# Designing a minibinder against a methyltransferase type 11 domain-containing protein

The target is a methyltransferase type 11 domain-containing protein, or possibly one domain of it.

Target sequence: MADKEIKLDIGCGKNKKEGFIGIDIDPNSNADITASALNLPFENSSVDEIICSHLVEHFPPAELQKFFDEIYRVLKPGAKAWLKADREWSEGRLLRKDPDHKKRYSAKEIEKMVGKFSYSEVKREIYRFGWHIRNKIFIRLKK

Starting minibinder: MSRRERRLYRDRFGQILKYLKNLVDFPADEEDIRLAVEELREVLRGYREGRISREDLLEAIRERGLTEEQVMEYINNNPELREVVREFQ

Here is the predicted structure of the unmutated complex.
């Protein structure tokens, strides 16, 4: 059965999305494959869909570029990737609690890294839920 | 029902609607969904208490380019949000 869809959840941690192949560098995660997001174990143009939550903010700039290049490499033409990251407001908490956080990225910085995609949309969204402000960047890519 | 209070509840509901639109494309964050659930519960309590009308809720939906059917679909696709609506009824 060579025509089954390949959908990846990159940096899935313990919360892998159902129907997706989970990828995480941490062997103690719930990932299906322990691997680096910077060197995905998939052939060129083989993947039908990618999701990725809260991984972008852990990469320094050179590695983030390589990550987007790997996403591009493995995606089939016309296939999509959906990425989500926290911004500085939420990241104040993350920076104090996550020593691996390398850089807060603006939408403009990310836009410069994804120019090779046929479609890209990078948007910052802010939600107010009572007393809480949630600040996110949403990245929509199409090869 | 005061004019200011109606506006505050409409704005609160509007934030929930904005969040629901992004859930179509992106998996829910556990922390964010819990906060959205709490906020929806508060908006529905406000409705039950007469602080915001059904017409106000429907208008907030339309202002964001949504339909009632879309909003209910988004809610029903998330068990925690669905439970809030079920509890209200």
């Amino acid at each position: 059965m060579a025509d089954k869809e390949i959908k990846l959840d990159i940096g899935c941690g313990k919360n892998k999305k159902e129907g997706f192949i989970g990828i995480d560098i941490d062997p103690n995660s719930n990932a299906d494959i322990t691997a680096s997001a910077l060197n995905l174990p998939f052939e060129n143009s083989s993947v039908d869909e990618i999701i990725c939550s809260h991984l972008v903010e852990h990469f320094p700039p050179a590695e983030l570029q390589k990550f987007f290049d790997e996403i591009y490499r493995v995606l089939k033409p016309g296939a999509k990737a959906w990425l989500k990251a926290d911004r500085e407001w939420s990241e104040g908490r993350l920076l104090r609690k996550d020593p691996d956080h390398k850089k807060r990225y603006s939408a403009k910085e990310i836009e410069k890294m994804v120019g090779k995609f046929s479609y890209s949309e990078v948007k910052r969204e802010i939600y107010r839920f009572g007393w809480h402000i949630r600040n996110k960047i949403f990245i929509r890519l199409k090869k | 029902m005061s004019r200011r209070e109606r506006r505050l509840y409409r704005d609160r509901f509007g934030q929930i609607l904005k969040y629901l639109k992004n859930l179509v494309d992106f998996p829910a964050d556990e922390e964010d969904i819990r906060l959205a659930v709490e906020e929806l519960r508060e908006v529905l309590r406000g409705y039950r208490e007469g602080r915001i009308s059904r017409e106000d809720l429907l208008e907030a939906i339309r202002e964001r380019g949504l339909t009632e059917e879309q909003v209910m679909e988004y809610i029903n696709n998330n068990p925690e949000l669905r439970e809030v609506v079920r509890e209200f009824q």

All structures and binding outcomes here are computed predictions, not measurements.

## Trial 1: p.Asn22His

Predicted affinity following p.Asn22His turns out about the same, so the starting design remains the current lead. In the binder's first helix, Asn22 hydrogen-bonds to target Tyr127 and Arg140 and rests against Phe138. Histidine gives up those bonds but lies against target Glu125, Tyr127 and Phe138, so added surface contact may offset the loss.

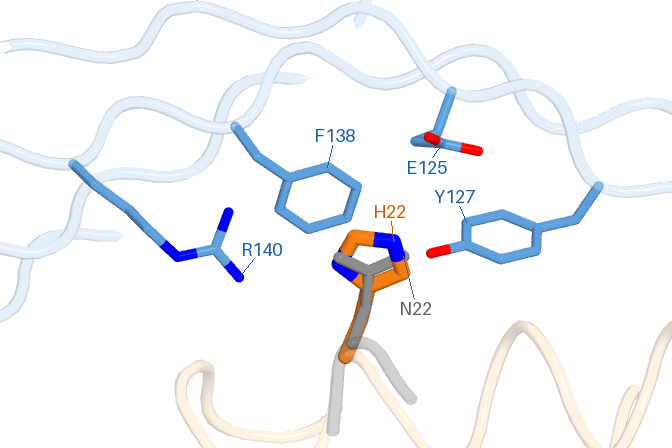
Mutation p.Asn22His near target Glu125, Tyr127, Phe138 and Arg140, with the old side chain gray, the new one orange and target residues blue. These views use one predicted model apiece and draw its polar contacts as dashes; the discussion ignores those that don't recur across predictions.

## Trial 2: p.Gln15Met/p.Asn22Asp

The pair p.Gln15Met/p.Asn22Asp improves predicted affinity and becomes the current lead. In helix 1, Gln15 hydrogen-bonds to the backbone of target Arg128, whereas the flexible, nonpolar methionine stretches across Tyr127, Arg128 and Phe129. Binder Asp22 keeps the bond to Tyr127, loses Arg140 and Phe138, and sits near the like charge of target Glu125. Binder Lys18 gains a salt bridge to that glutamate. Covering the aromatic rings plausibly helps, but neither mutation can be credited alone.

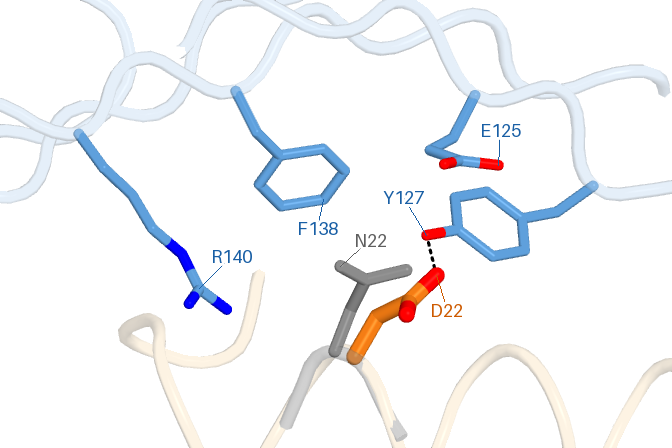
Mutation p.Asn22Asp with target Glu125, Tyr127, Phe138 and Arg140.

## Trial 3: p.Asp29Arg/p.Asp32His

Computed against the current lead, p.Asp29Arg/p.Asp32His is strongly negative for binding and is dropped. In the lead, the binder's loop residue Asp29 hydrogen-bonds to target His54 and pairs with Lys136, while Asp32 in helix 2 forms salt bridges with Arg134 and Lys136. The variant cannot be placed reliably on the target, so its contacts are unknown. Removing both acids and bringing arginine to a basic patch probably outweighs any relief of repulsion from target Asp86.

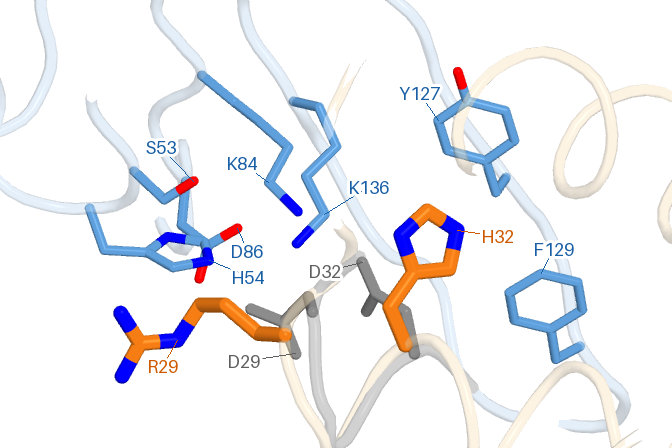
Mutations p.Asp29Arg/p.Asp32His laid onto the earlier design's pose, near target His54, Lys84, Asp86 and Lys136.

## Trial 4: p.Phe26Ser/p.Glu39Asp

For the binder carrying p.Phe26Ser/p.Glu39Asp, predicted association is less favorable than for the current lead, which stays. Phe26, in the binder's loop, nestles against target Trp82, Leu83, Lys84 and Phe138, but serine only grazes Trp82. In helix 2, Asp39 preserves the glutamate's contact with target Phe129 and its hydrogen bond to the Gly130 backbone. Losing the ring is the likelier cause, and a new salt bridge from binder Asp29 to target Lys84 does not rescue the pair.

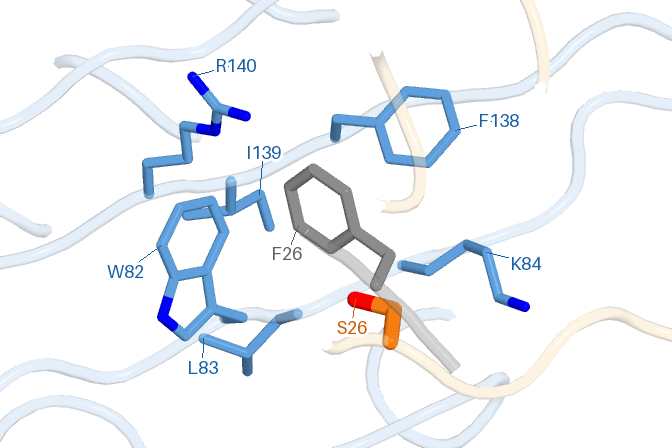
Mutation p.Phe26Ser with target Trp82, Leu83, Lys84 and Phe138.

## Trial 5: p.Asn77Arg

Modelled affinity following p.Asn77Arg comes out higher, and the mutation joins the current lead. Position 77 lies in the binder's fourth helix, where neither asparagine nor arginine touches the target consistently. The contacts do not explain this gain.

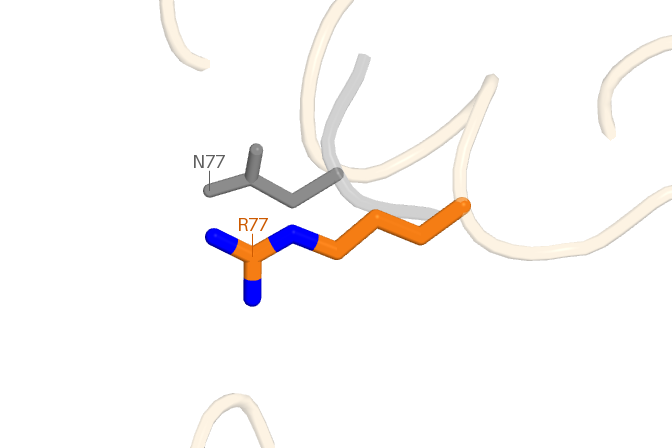
Mutation p.Asn77Arg, with no target residue close enough to be drawn.

## Trial 6: p.Phe26Trp/p.Asp32Tyr

The pair p.Phe26Trp/p.Asp32Tyr greatly weakens predicted affinity and is discarded. No dependable binding arrangement emerges. Tryptophan may be too bulky for the site that binder Phe26 occupies beside target Trp82 and Phe138, and tyrosine lacks the charge that pairs binder Asp32 with target Arg134 and Lys136. Either or both could be responsible.

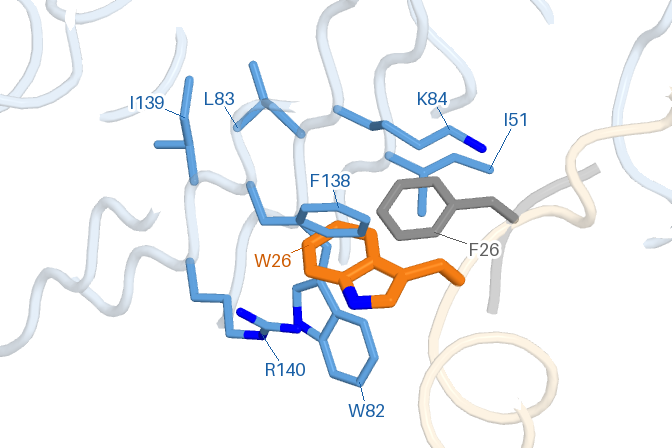
Mutation p.Phe26Trp with target Ile51, Trp82, Leu83, Lys84 and Phe138.

## Trial 7: p.Phe26Tyr

Compared with the current lead, p.Phe26Tyr is computed to be negative for binding, so phenylalanine stays. Tyrosine still meets target Trp82, Leu83, Lys84 and Phe138, and binder Pro27 even gains contact with target Ile51. These contacts do not account for the decline. One possibility is that the added hydroxyl is partly buried without a hydrogen-bonding partner.

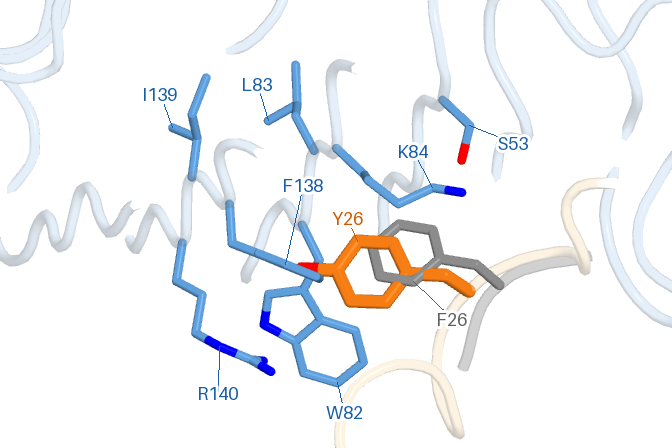
Mutation p.Phe26Tyr with target Trp82, Leu83, Lys84 and Phe138.

## Trial 8: p.Glu39Met

With p.Glu39Met, predicted association is on par with the current lead, which is retained. Methionine lies against target Phe129, as the binder's glutamate does, but loses the hydrogen bond to the Gly130 backbone. That bond appears dispensable, at least when a nonpolar chain takes its place beside the ring.

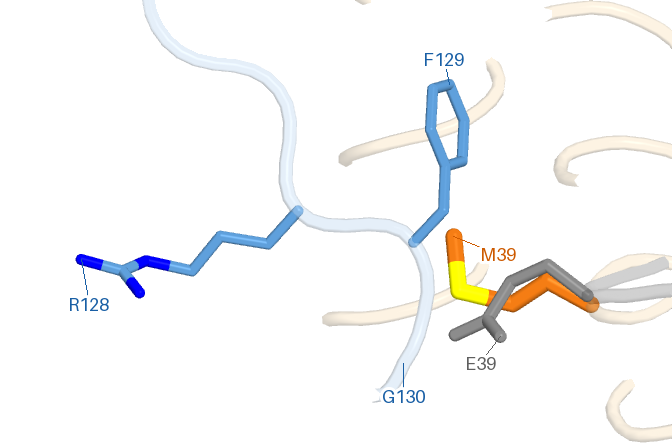
Mutation p.Glu39Met with target Arg128, Phe129 and Gly130.

## Trial 9: p.Met15Gln/p.Gly46Ala

Expected affinity following p.Met15Gln/p.Gly46Ala turns out lower, and neither mutation is kept. Restoring the binder's glutamine recovers the hydrogen bond to the target Arg128 backbone but gives up Tyr127 and Phe129. Binder Asp22 and Pro27 pick up contacts with target Phe138 and Ile51, respectively. Position 46, in helix 2, has no stable target contact with either residue. The result suggests that Met15 is useful, although Ala46 could have an indirect cost.

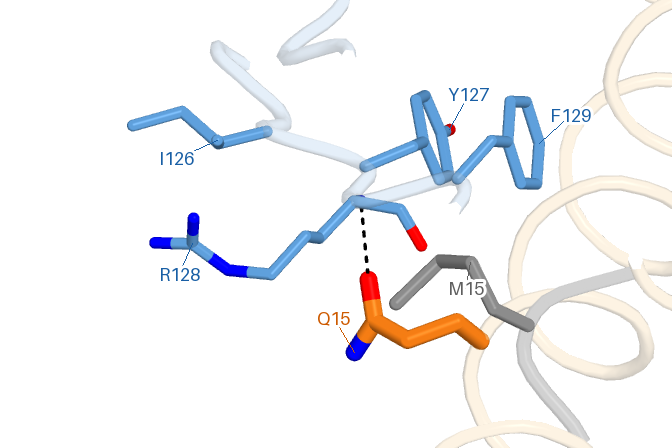
Mutation p.Met15Gln with target Ile126, Tyr127, Arg128 and Phe129.

## Trial 10: p.Asp29Thr/p.Glu39Ala

The pair p.Asp29Thr/p.Glu39Ala sharply weakens predicted affinity, leaving the current lead in place. Binder Thr29 still touches target His54 but has neither the aspartate's hydrogen bond to it nor the salt bridge to Lys136. Binder Ala39 keeps target Phe129 and loses the Gly130 bond. Nearby, binder Ala36 loses Phe129, and new contacts from binder Ile16, Tyr19 and Asp22 fail to compensate. Since trial 8 tolerates losing the Gly130 bond, position 29 is the stronger suspect, though it is not tested alone.

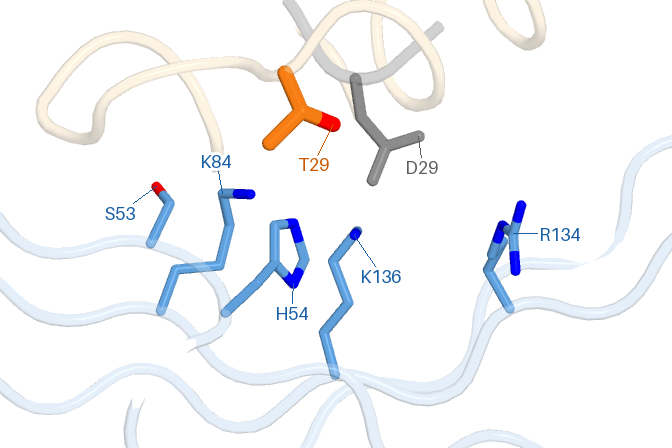
Mutation p.Asp29Thr with target His54, Lys84, Arg134 and Lys136.

## Trial 11: p.Ala36Leu/p.Glu39Ser

Computed against the current lead, p.Ala36Leu/p.Glu39Ser is flat for binding and is not adopted. Both positions in the binder's second helix face target Phe129. Leucine maintains the alanine's contact, while serine merely brushes the ring and drops the Gly130 bond. This stretch may be tolerant, or the larger residue may offset the smaller.

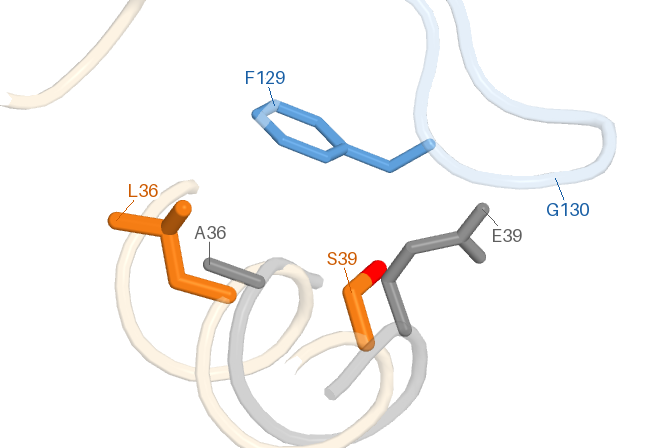
Mutations p.Ala36Leu/p.Glu39Ser with target Phe129 and Gly130.

## Trial 12: p.Leu23Asn

For the binder carrying p.Leu23Asn, predicted association is strongly favored, making it the current lead. Near the end of helix 1, Leu23 sits against target Lys84, Tyr127 and Phe138. Asparagine gives up Tyr127, keeps Phe138 and forms a hydrogen bond to Lys84. A lysine's charged tip needs polar partners, which an amide can supply and leucine cannot. That better match probably contributes to the gain.

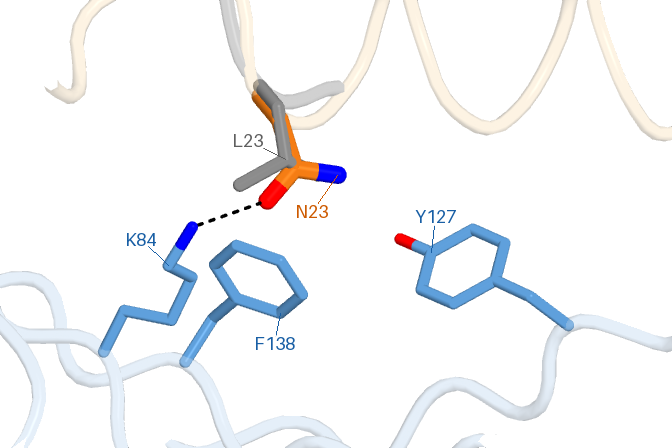
Mutation p.Leu23Asn with target Lys84, Tyr127 and Phe138.

## Trial 13: p.Met15Gln/p.Phe26Leu

Predicted affinity following p.Met15Gln/p.Phe26Leu is lower, so the pair is set aside. Binder Gln15 again trades target Tyr127 and Phe129 for a bond to the Arg128 backbone, and binder Lys18 gains one to the Ile126 backbone. Binder Leu26 keeps target Trp82, Lys84 and Phe138 but exchanges Leu83 for Ile51. The binder's loop also loosens: Pro27 leaves target Asn15 and Lys17, and Ala28 loses its backbone hydrogen bond to Asn15. Both mutations may share the cost.

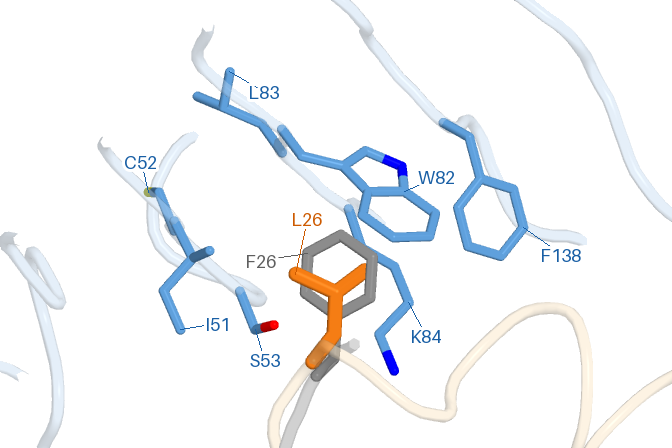
Mutation p.Phe26Leu with target Ile51, Trp82, Leu83, Lys84 and Phe138.

## Trial 14: p.Phe26Val

The mutation p.Phe26Val greatly reduces modelled affinity and is not carried forward. The short, branched valine scarcely reaches target Trp82 and Lys84 and misses Leu83 and Phe138. Binder Pro27 gains a backbone hydrogen bond to Lys84, but Pro27 and Ala28 let go of target Asn15, and binder Asp25 loses its backbone bond to target Lys17. Phenylalanine thus seems both to fill its own site and to position the surrounding loop.

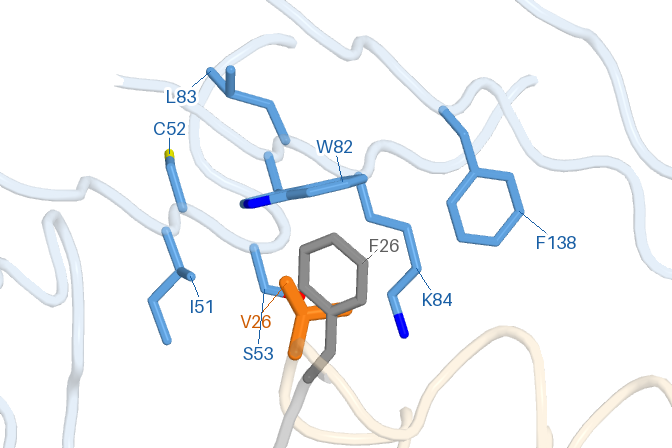
Mutation p.Phe26Val with target Ile51, Trp82, Leu83, Lys84 and Phe138.

## Trial 15: p.Glu31Asn

Relative to the current lead, p.Glu31Asn is computed to be neutral for binding, so glutamate stays. Early in the binder's second helix, Glu31 lies along target Arg134 and forms a salt bridge with it, whereas asparagine makes only glancing contact. The bridge appears to add little, perhaps because binder Asp32 already pairs with the same arginine.

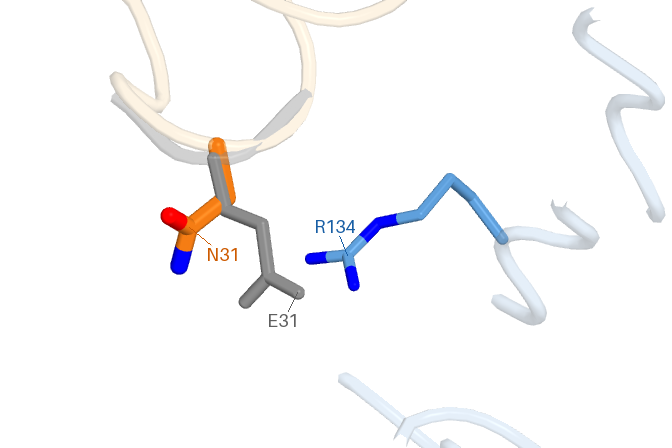
Mutation p.Glu31Asn with target Arg134.

## Trial 16: p.Pro27Arg

With p.Pro27Arg, predicted association is disfavored, and the current lead stands. The binder's Pro27 rests on target Asn15 and Lys17. Arginine forms a salt bridge with target Asp9, hydrogen-bonds to the backbones of Gly11, Asn15 and Ser53, and touches Cys12 and Asn15. However, binder Asp25 and Ala28 lose their backbone bonds to target Lys17 and Asn15. Proline's rigidity may hold the loop in a shape worth more than these new interactions.

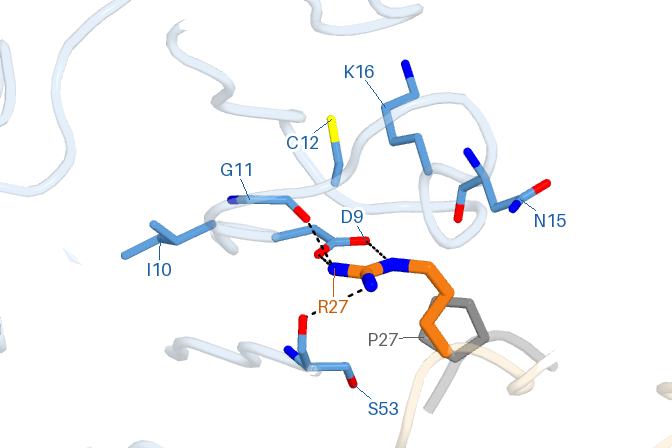
Mutation p.Pro27Arg with target Asp9, Gly11, Cys12, Asn15 and Ser53.

## The resulting design

The best design overall comes from trial 12 and carries p.Gln15Met/p.Asn22Asp/p.Leu23Asn/p.Asn77Arg. It is predicted to bind far better than the starting design, with a confidently modelled interface.

Final sequence: MSRRERRLYRDRFGMILKYLKDNVDFPADEEDIRLAVEELREVLRGYREGRISREDLLEAIRERGLTEEQVMEYINRNPELREVVREFQ

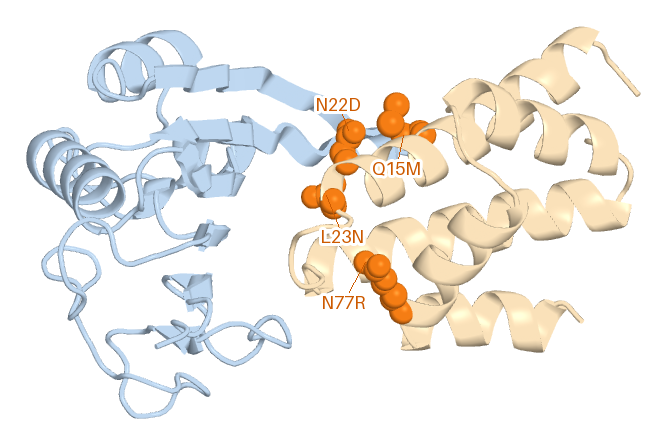
The final complex, with the target pale blue, the binder pale orange and side chains that differ from the start shown as orange spheres.

## What this target wants from a binder

The predictions favor phenylalanine at binder position 26, against target Trp82, Leu83, Lys84 and Phe138, and a small amide at position 23 to hydrogen-bond with Lys84. They favor proline at 27, in a loop whose backbone engages target Asn15 and Lys17.

Evidence from paired mutations supports acids at binder positions 29 and 32, facing target His54, Arg134 and Lys136. It also supports methionine at 15, across target Tyr127 and Phe129, accompanied by aspartate at 22. Binder Lys18, Tyr19 and Leu35 add contacts along the target's Glu125 to Arg134 stretch but are untested. Arginine at binder position 77 is favored for reasons the interface does not reveal, while positions 31, 36 and 39 accept some substitutions without predicted gain.

The changes to avoid are shrinking or enlarging binder Phe26, removing the charge of Asp29 or Asp32, and adding side-chain contacts at the expense of the loop's backbone hydrogen bonds.